The target is a bacterial HMA domain-containing protein.

Target sequence: MTTSSTTFSVSGMSCAHCVSAVTRAVQQVDAGANVQVDLDKQTVAVTSGASTDAVKAAIEQAGYPVKSSG

Starting antibody Fv, numbered sequentially along each chain: VH: QVQLVQSGAEVRKPGASVTVSCKTSGYTSADTYIVWVRQAPGQGLEWMGVIALNIDFTYFAQKFKGRVTLTRDTSTSTVFMELSSLRSDDTAIYYCARQDIYQDGGRETSGIFFWGQGTLVTVSS VL: DIVMTQSPLSLPVTPGEAASISCRSSQSLLPLGRNIFFDWYLQKPGQSPQLLIYLIPGKNTGVPHRFSGSGSGTEFTLKISRVEAEDVGVYYCMQSGFRYTFGQGTKVEIK

Modelled complex:
Amino acid sequence: MTTSSTTFSVSGMSCAHCVSAVTRAVQQVDAGANVQVDLDKQTVAVTSGASTDAVKAAIEQAGYPVKSSG
Amino acid sequence: QVQLVQSGAEVRKPGASVTVSCKTSGYTSADTYIVWVRQAPGQGLEWMGVIALNIDFTYFAQKFKGRVTLTRDTSTSTVFMELSSLRSDDTAIYYCARQDIYQDGGRETSGIFFWGQGTLVTVSS
Amino acid sequence: DIVMTQSPLSLPVTPGEAASISCRSSQSLLPLGRNIFFDWYLQKPGQSPQLLIYLIPGKNTGVPHRFSGSGSGTEFTLKISRVEAEDVGVYYCMQSGFRYTFGQGTKVEIK
Repeated sequence: MTTSSTTFSVSGMSCAHCVSAVTRAVQQVDAGANVQVDLDKQTVAVTSGASTDAVKAAIEQAGYPVKSSG
Repeated sequence: QVQLVQSGAEVRKPGASVTVSCKTSGYTSADTYIVWVRQAPGQGLEWMGVIALNIDFTYFAQKFKGRVTLTRDTSTSTVFMELSSLRSDDTAIYYCARQDIYQDGGRETSGIFFWGQGTLVTVSS
Repeated sequence: DIVMTQSPLSLPVTPGEAASISCRSSQSLLPLGRNIFFDWYLQKPGQSPQLLIYLIPGKNTGVPHRFSGSGSGTEFTLKISRVEAEDVGVYYCMQSGFRYTFGQGTKVEIK
């Protein structure tokens, strides 16, 4: 069973409320996902068994455009 | 019933560091945050930083970046605030407070609903 | 950072009078759709702060009907329709849409 870590560069995050929205969106895709948000760097680091595309879509549907991922 | 219990009063000399602990009880979620606020004698409330309990997230007031470290110990449901390079104007009551963000009737609810008892930190020569 | 400016800073009242506290933000507080991340807190003498109004105009559990919050954009108001002796203390506005910023506090006391 393999999980992977992907860091998404996003825009529009300004507060704990944004962190809550992004975290909730990712965990609807994978309830066990580890989510690390950095508001200063505007990044979301996700460790999950779900695909990168599914996680990216979730973040974007929450209202936070993804600029890049790695 | 959510409660926040803080460690006891501290006395320090200028240049030292201090750590205040804050233990929370009750159900917690990915949207549970501990907010740190201080109040100097006779002064208002000043936000220092916030740490999430169950996800990796911290955020700090600009004034305290580089001096404040927030950590957590999930096994004891405890958060730690360390303030370094203390000065006499860091003398204050330090509060931890619990912010929960959740859905209530289809609407997001967010508030700092629960506050610790406060910890007096005195910095004097 | 968003600066929150309260007025008045001191508000002596007679029991039974109405009281009104203003809070002005340096920037508009509408960061996510129609949600306004603006709260009012009361700190009674010798106590920790307690939440009165959250996500204006939401009332916290147990807050008497005489308290109401209103406002949008940069101008916000807390009203107490009939002040009681138990309402004394310092009232703080706070925004949480970008970091957390408290106003300076308004001390309400019985004259």

All structures and binding outcomes here are computed predictions, not measurements.

In round 1, the heavy Glu108Ile variant wins on predicted affinity against the starting design. The CDR-H3 glutamate only grazes target His17 and Arg24, and the isoleucine only grazes target Ala21. The benefit may therefore arise elsewhere: heavy Tyr33 gains a hydrogen bond to the target Ala16 backbone, heavy Tyr59 bonds to target Asp40, and heavy Ile55 meets target Val19. This variant becomes the reference, the best design so far and the base for further swaps.

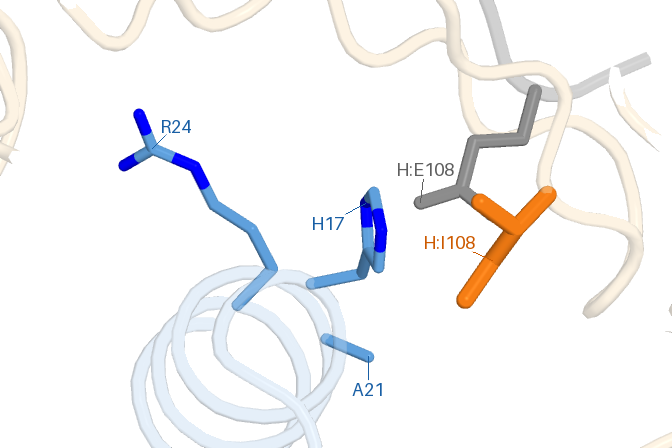
Heavy Glu108Ile beside target His17, Ala21 and Arg24, with the old side chain gray, the new one orange and target residues blue. Here and below, any dashes link polar atoms that lie close in one sampled model; the text goes by what most predictions agree on, which may be fewer bonds.

Round 2 tries heavy Gln103Leu, and the prediction is, in a word, better. Glutamine rests against target Ala21 alone, whereas leucine spans Ser20, Ala21 and Arg24 on the target helix. A branched hydrocarbon plausibly suits the alanine methyl and the aliphatic stem of the arginine. Heavy Tyr33 also gains a hydrogen bond to target Ser20, while light Leu32 leaves target Cys15. The swap is kept.

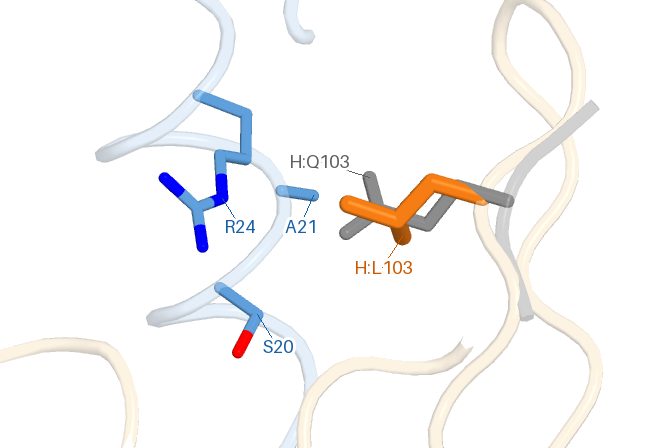
Heavy Gln103Leu with target Ser20, Ala21 and Arg24.

In round 3, the light Gly97Phe swap hurts predicted binding. Both residues hydrogen-bond to target Ser14 through the CDR-L3 backbone, but only glycine also bonds to the backbone of target Cys15. A bulky side chain may restrict the conformation this loop needs, and glycine stays.

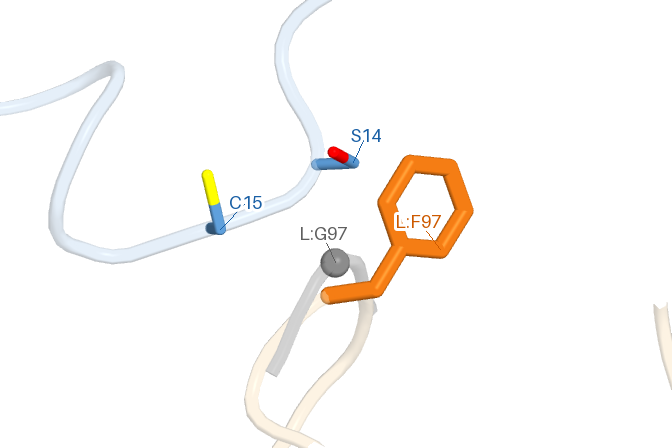
Light Gly97Phe with target Ser14 and Cys15.

Round 4 compares light Gly33Phe with the reference, and the computed outcome is flat. This CDR-L1 glycine has no lasting contact, while the new ring lies against target His17, Cys18 and Ala21. The contacts do not explain why the extra packing brings no clear benefit, and the reference is unchanged.

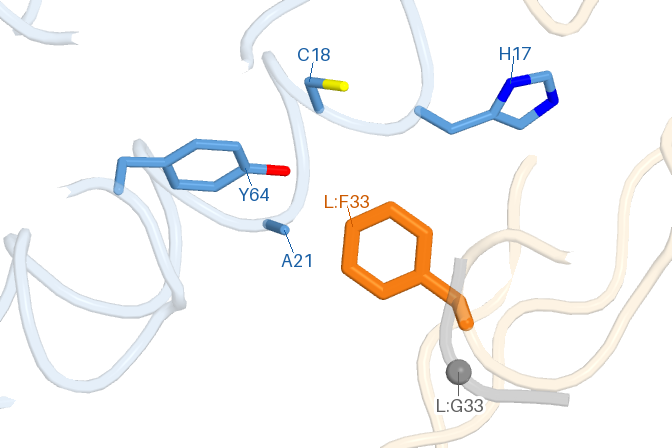
Light Gly33Phe with target His17, Cys18, Ala21 and Tyr64.

Introducing heavy Gln99Ser and Leu103Tyr with light Phe37Val and Ser96Gln in round 5 is expected to lower binding sharply. Heavy Tyr103 keeps the leucine's packing and bonds to the backbone of target His17 and Ala21, and light Gln96 both packs against and bonds to target His17. However, that histidine loses its hydrogen bond from heavy Gln99 and most of its contact with light position 37. Heavy Tyr33 also releases target Ala16, and heavy Ile55 target Val19. The losses seem to outweigh the gains, though no single swap can be blamed, and none is kept.

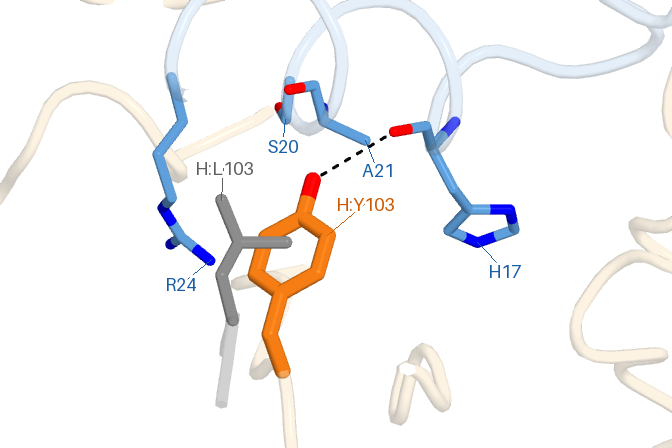
Heavy Leu103Tyr with target His17, Ser20, Ala21 and Arg24.

In round 6, the variant combining heavy Asp31Asn, Ile55Gln, Asp56Gly and Leu103Gly loses heavily to the reference on predicted affinity. Heavy Asn31 still bonds to target Ser20 but lacks the charge for the salt bridge to target Arg24. Heavy Gln55 gives up packing against target Val19, Ser20 and Thr23, heavy Gly56 abandons target Gln36, and heavy Gly103 only skims target Arg24. Heavy Tyr33 loses its hydrogen bonds to the helix as well. New contacts from heavy Ile101 apparently cannot offset such broad losses, and the set is dropped.

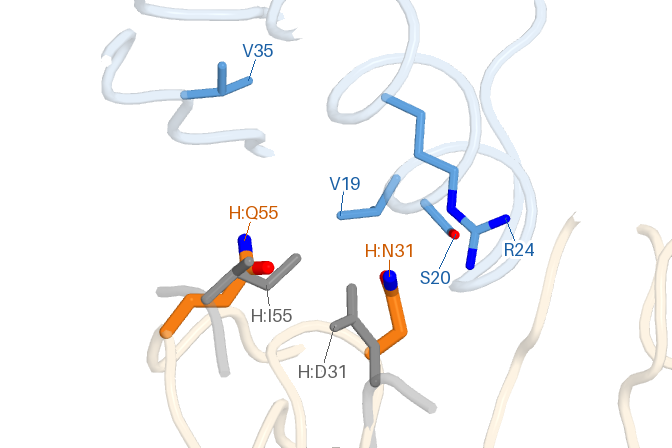
Heavy Ile55Gln and Asp31Asn with target Val19, Ser20, Arg24 and Val35, the old binder superimposed on the new pose.

Round 7 combines heavy Asp31Trp, Asn54Glu, Phe57Tyr and Gln99Thr, and the modelled verdict is far worse. Heavy Trp31 retains neither the hydrogen bond to target Ser20 nor the bridge to target Arg24, and the shorter heavy Thr99 no longer bonds to target His17. Heavy Tyr57 holds target Val19 and Leu39 but not Ala16, while heavy Glu54 finds no stable partner. Contacts elsewhere shift in both directions. The missing polar anchors are a likely cause, although their effects are not separated, and the reference stands.

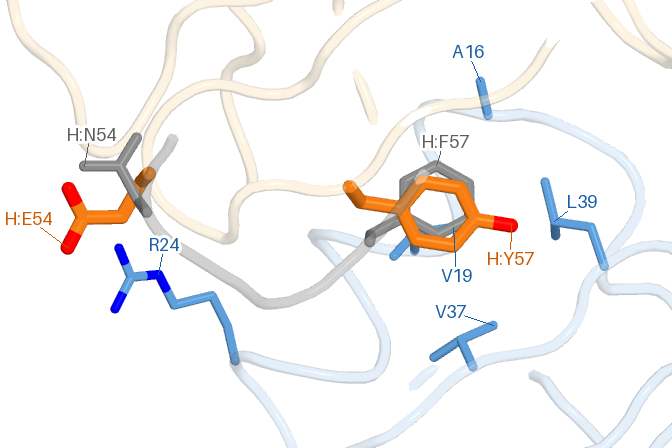
Heavy Phe57Tyr and Asn54Glu with target Ala16, Val19, Arg24, Val37 and Leu39.

In round 8, the light Arg99Gly swap is about neutral for predicted binding. A salt bridge to target Asp40 gives way to a hydrogen bond between the backbones of the glycine and target Ser14. Light Phe98 and heavy Ile101 gain packing, while CDR-H2 loses contacts with target Ala16, Val19 and Asp40. The exchange appears to balance, suggesting that this salt bridge is dispensable, but the swap is not adopted.

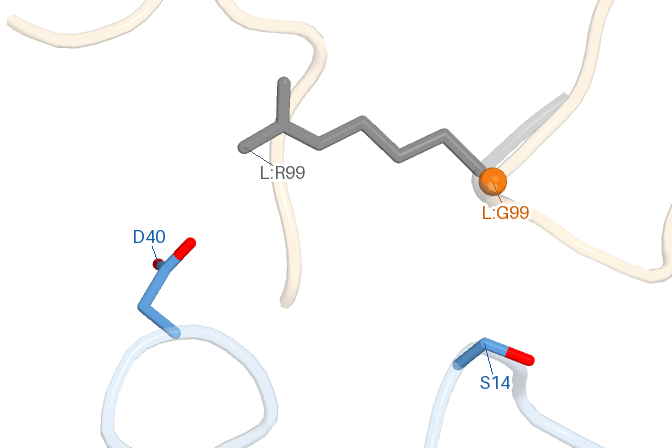
Light Arg99Gly with target Ser14 and Asp40.

Round 9 sets heavy Asp100Glu against the reference, and computed binding is essentially level. Neither residue engages the target steadily, so lengthening the side chain while keeping its charge probably alters little. Aspartate remains.

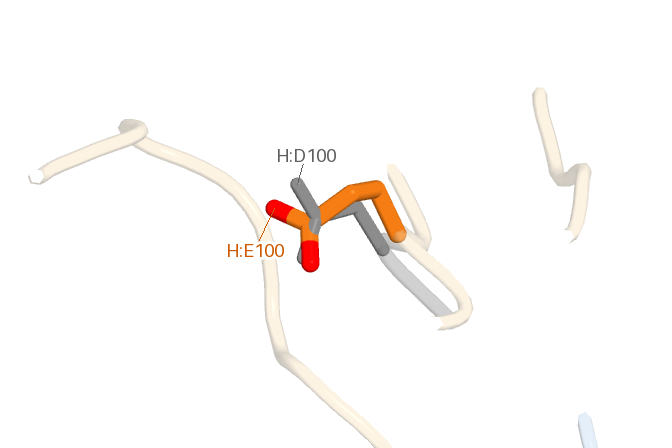
Heavy Asp100Glu, with no target residue near enough to be drawn.

Introducing light Ser96Asp in round 10 is expected to leave binding much as it is. Serine brushes target Cys15 and His17, whereas aspartate sits firmly against the histidine. Heavy Ile101 picks up target Ala16, but heavy Gln99 loses its bond to target His17, and heavy Ile55 and Phe57 shed some packing. These shifts may cancel, and serine is retained.

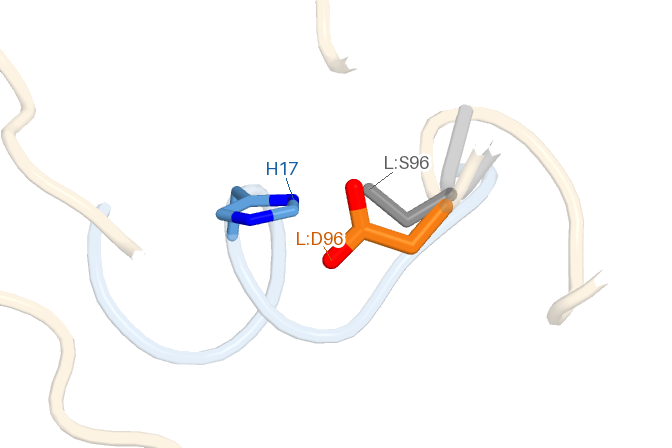
Light Ser96Asp with target His17.

In round 11, the variant carrying heavy Ile55Gly and Leu103Lys with light Gly97Val and Tyr100Ile loses by a wide margin on predicted affinity. It cannot be placed reliably on the target, so its contacts are unknown. In the reference, heavy Ile55, heavy Leu103 and light Tyr100 all lean on the target helix, and light Gly97 bonds to target Ser14 and Cys15. Disturbing them together may remove too much support, and the variant is discarded.

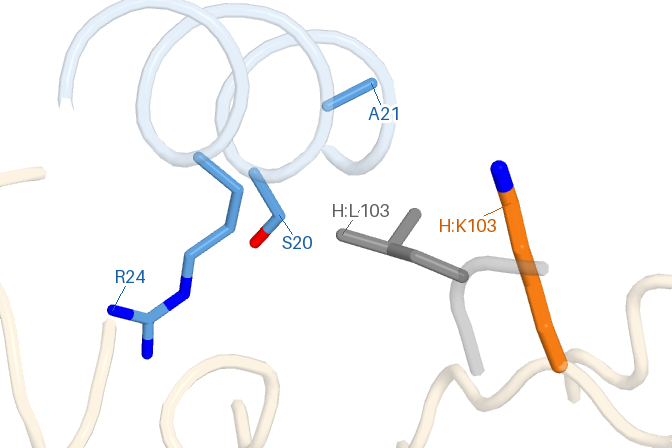
Heavy Leu103Lys with target Ser20, Ala21 and Arg24, the variant superimposed on the earlier design's pose.

Round 12 joins heavy Asp56Pro to light Gly33Phe, Phe98His and Arg99Gly, and the prediction, in short, is better. Heavy Pro56 keeps the packing against target Gln36 without the hydrogen bond, and light Phe33 adds cover over target His17 and Ala21. Light His98 meets target Ser14 more fully than phenylalanine does, and light Gly99 again trades the bridge to target Asp40 for a backbone bond to that serine. Heavy Ile101 gains target Ala16, while heavy Ile55 leaves target Val19 and the bonds from heavy Tyr59 to target Asp40 and light Gly97 to target Cys15 lapse.

Light Gly33Phe and Arg99Gly are each predicted to be neutral alone, so the gain may come from the other swaps or from the combination. All four enter the reference.

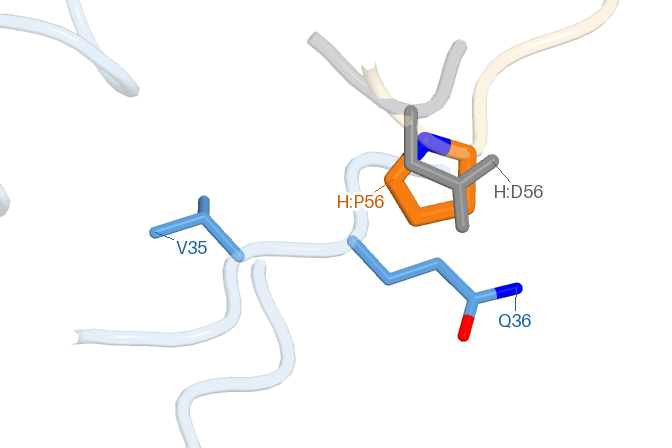
Heavy Asp56Pro with target Val35 and Gln36.

In round 13, the heavy Ile101Val swap hurts modelled binding. Isoleucine fits against target Ala16 and His17, but valine, a carbon smaller, only just reaches target His17 and Ser20. The histidine also loses its bond from heavy Gln99 and packing from heavy Ser110, although light Ser96 gains a bond to it and heavy Ile55 recovers target Val19. The extra bulk probably keeps CDR-H3 snug around the histidine, and isoleucine stays.

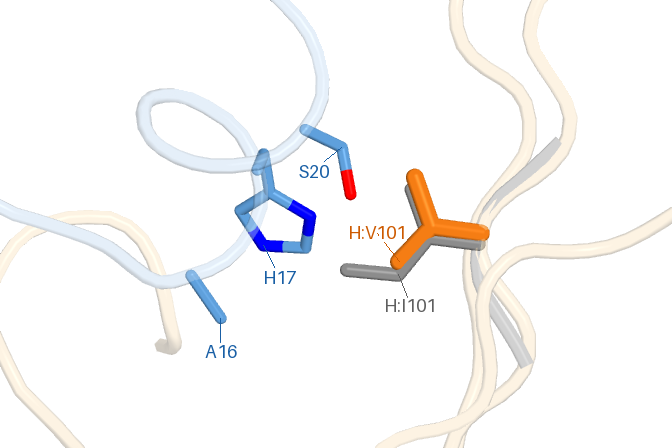
Heavy Ile101Val with target Ala16, His17 and Ser20.

Round 14 compares light Leu32Asn with the reference, and the computed outcome is flat. Leucine makes only glancing contact with target Ser14, and asparagine makes none that persists. The backbone bond from light Ser96 to target His17 disappears without evident cost. Light position 32 seems peripheral, and the swap is not carried forward.

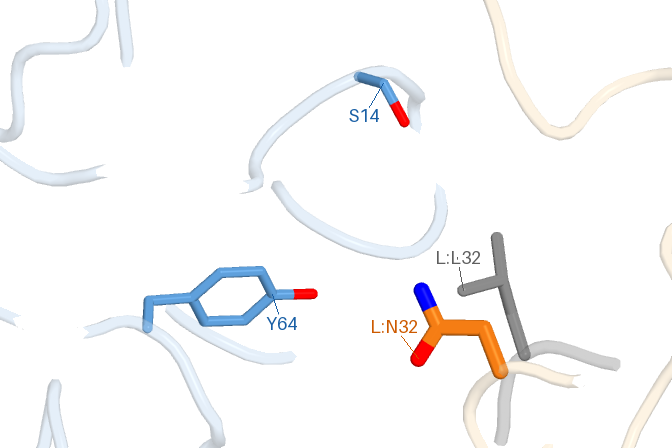
Light Leu32Asn with target Ser14 and Tyr64.

Introducing heavy Tyr33Leu, Phe57Leu and Ile101Thr with light Tyr100Arg in round 15 is predicted to lower binding greatly. No dependable pose emerges, so only the old contacts offer clues. Heavy Tyr33 hydrogen-bonds to target Ala16 and Ser20, heavy Phe57 covers target Ala16, Val19 and Leu39, and heavy Ile101 and light Tyr100 also border target Ala16. Removing rings and adding polarity and charge around this small nonpolar residue may undo the core of the interface. The set is rejected.

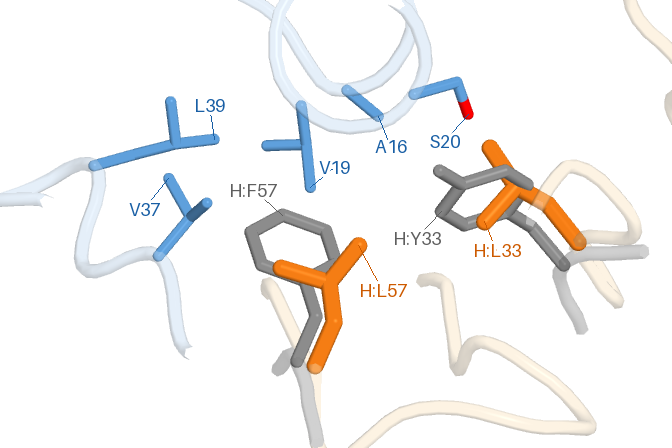
Heavy Tyr33Leu and Phe57Leu with target Ala16, Val19, Ser20, Val37 and Leu39.

The best design overall is the round 12 reference, which has a confidently modelled interface and is predicted to bind far better than the start. It carries heavy Asp56Pro, Gln103Leu and Glu108Ile, and light Gly33Phe, Phe98His and Arg99Gly.

Final sequence: VH: QVQLVQSGAEVRKPGASVTVSCKTSGYTSADTYIVWVRQAPGQGLEWMGVIALNIPFTYFAQKFKGRVTLTRDTSTSTVFMELSSLRSDDTAIYYCARQDIYLDGGRITSGIFFWGQGTLVTVSS VL: DIVMTQSPLSLPVTPGEAASISCRSSQSLLPLFRNIFFDWYLQKPGQSPQLLIYLIPGKNTGVPHRFSGSGSGTEFTLKISRVEAEDVGVYYCMQSGHGYTFGQGTKVEIK

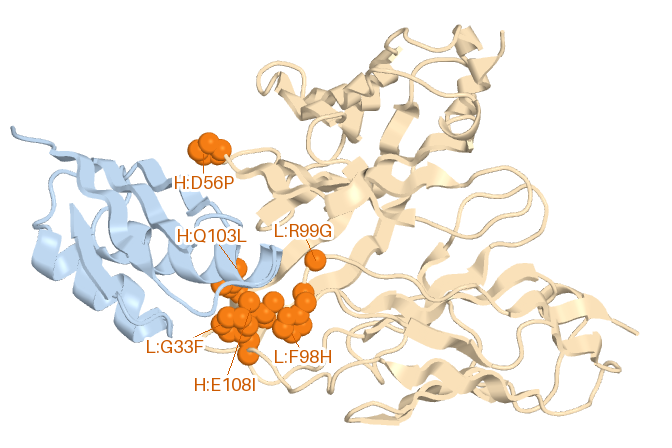
The whole final complex, with the target pale blue, the binder pale orange and side chains that differ from the start as orange spheres.

The predictions favor a binder that covers the target helix from Ala16 to Arg24 with nonpolar side chains and well-placed polar anchors. Single swaps support leucine at heavy 103 and isoleucine at heavy 101 and 108. Target His17 is enclosed by those isoleucines and light Phe33 and Phe37, with hydrogen bonds from heavy Gln99 and Ser110. Contacts and combined swaps point, less directly, to an acid at heavy 31 for target Arg24, tyrosine at heavy 33 for target Ala16 and Ser20, and hydrophobic residues at heavy 55 and 57 for target Thr23, Val19 and Leu39.

At the edges, the favored design holds target Ser14 through the backbone of light Gly97 and Gly99, and target Asp40 through heavy Tyr59 and Lys65. The swaps tried singly at heavy 100 and light 32 and 96 matter little. The predictions argue against bulk at light 97, trimming heavy 101, and stripping several helix contacts at once, and they show that an added contact does not always make a better design.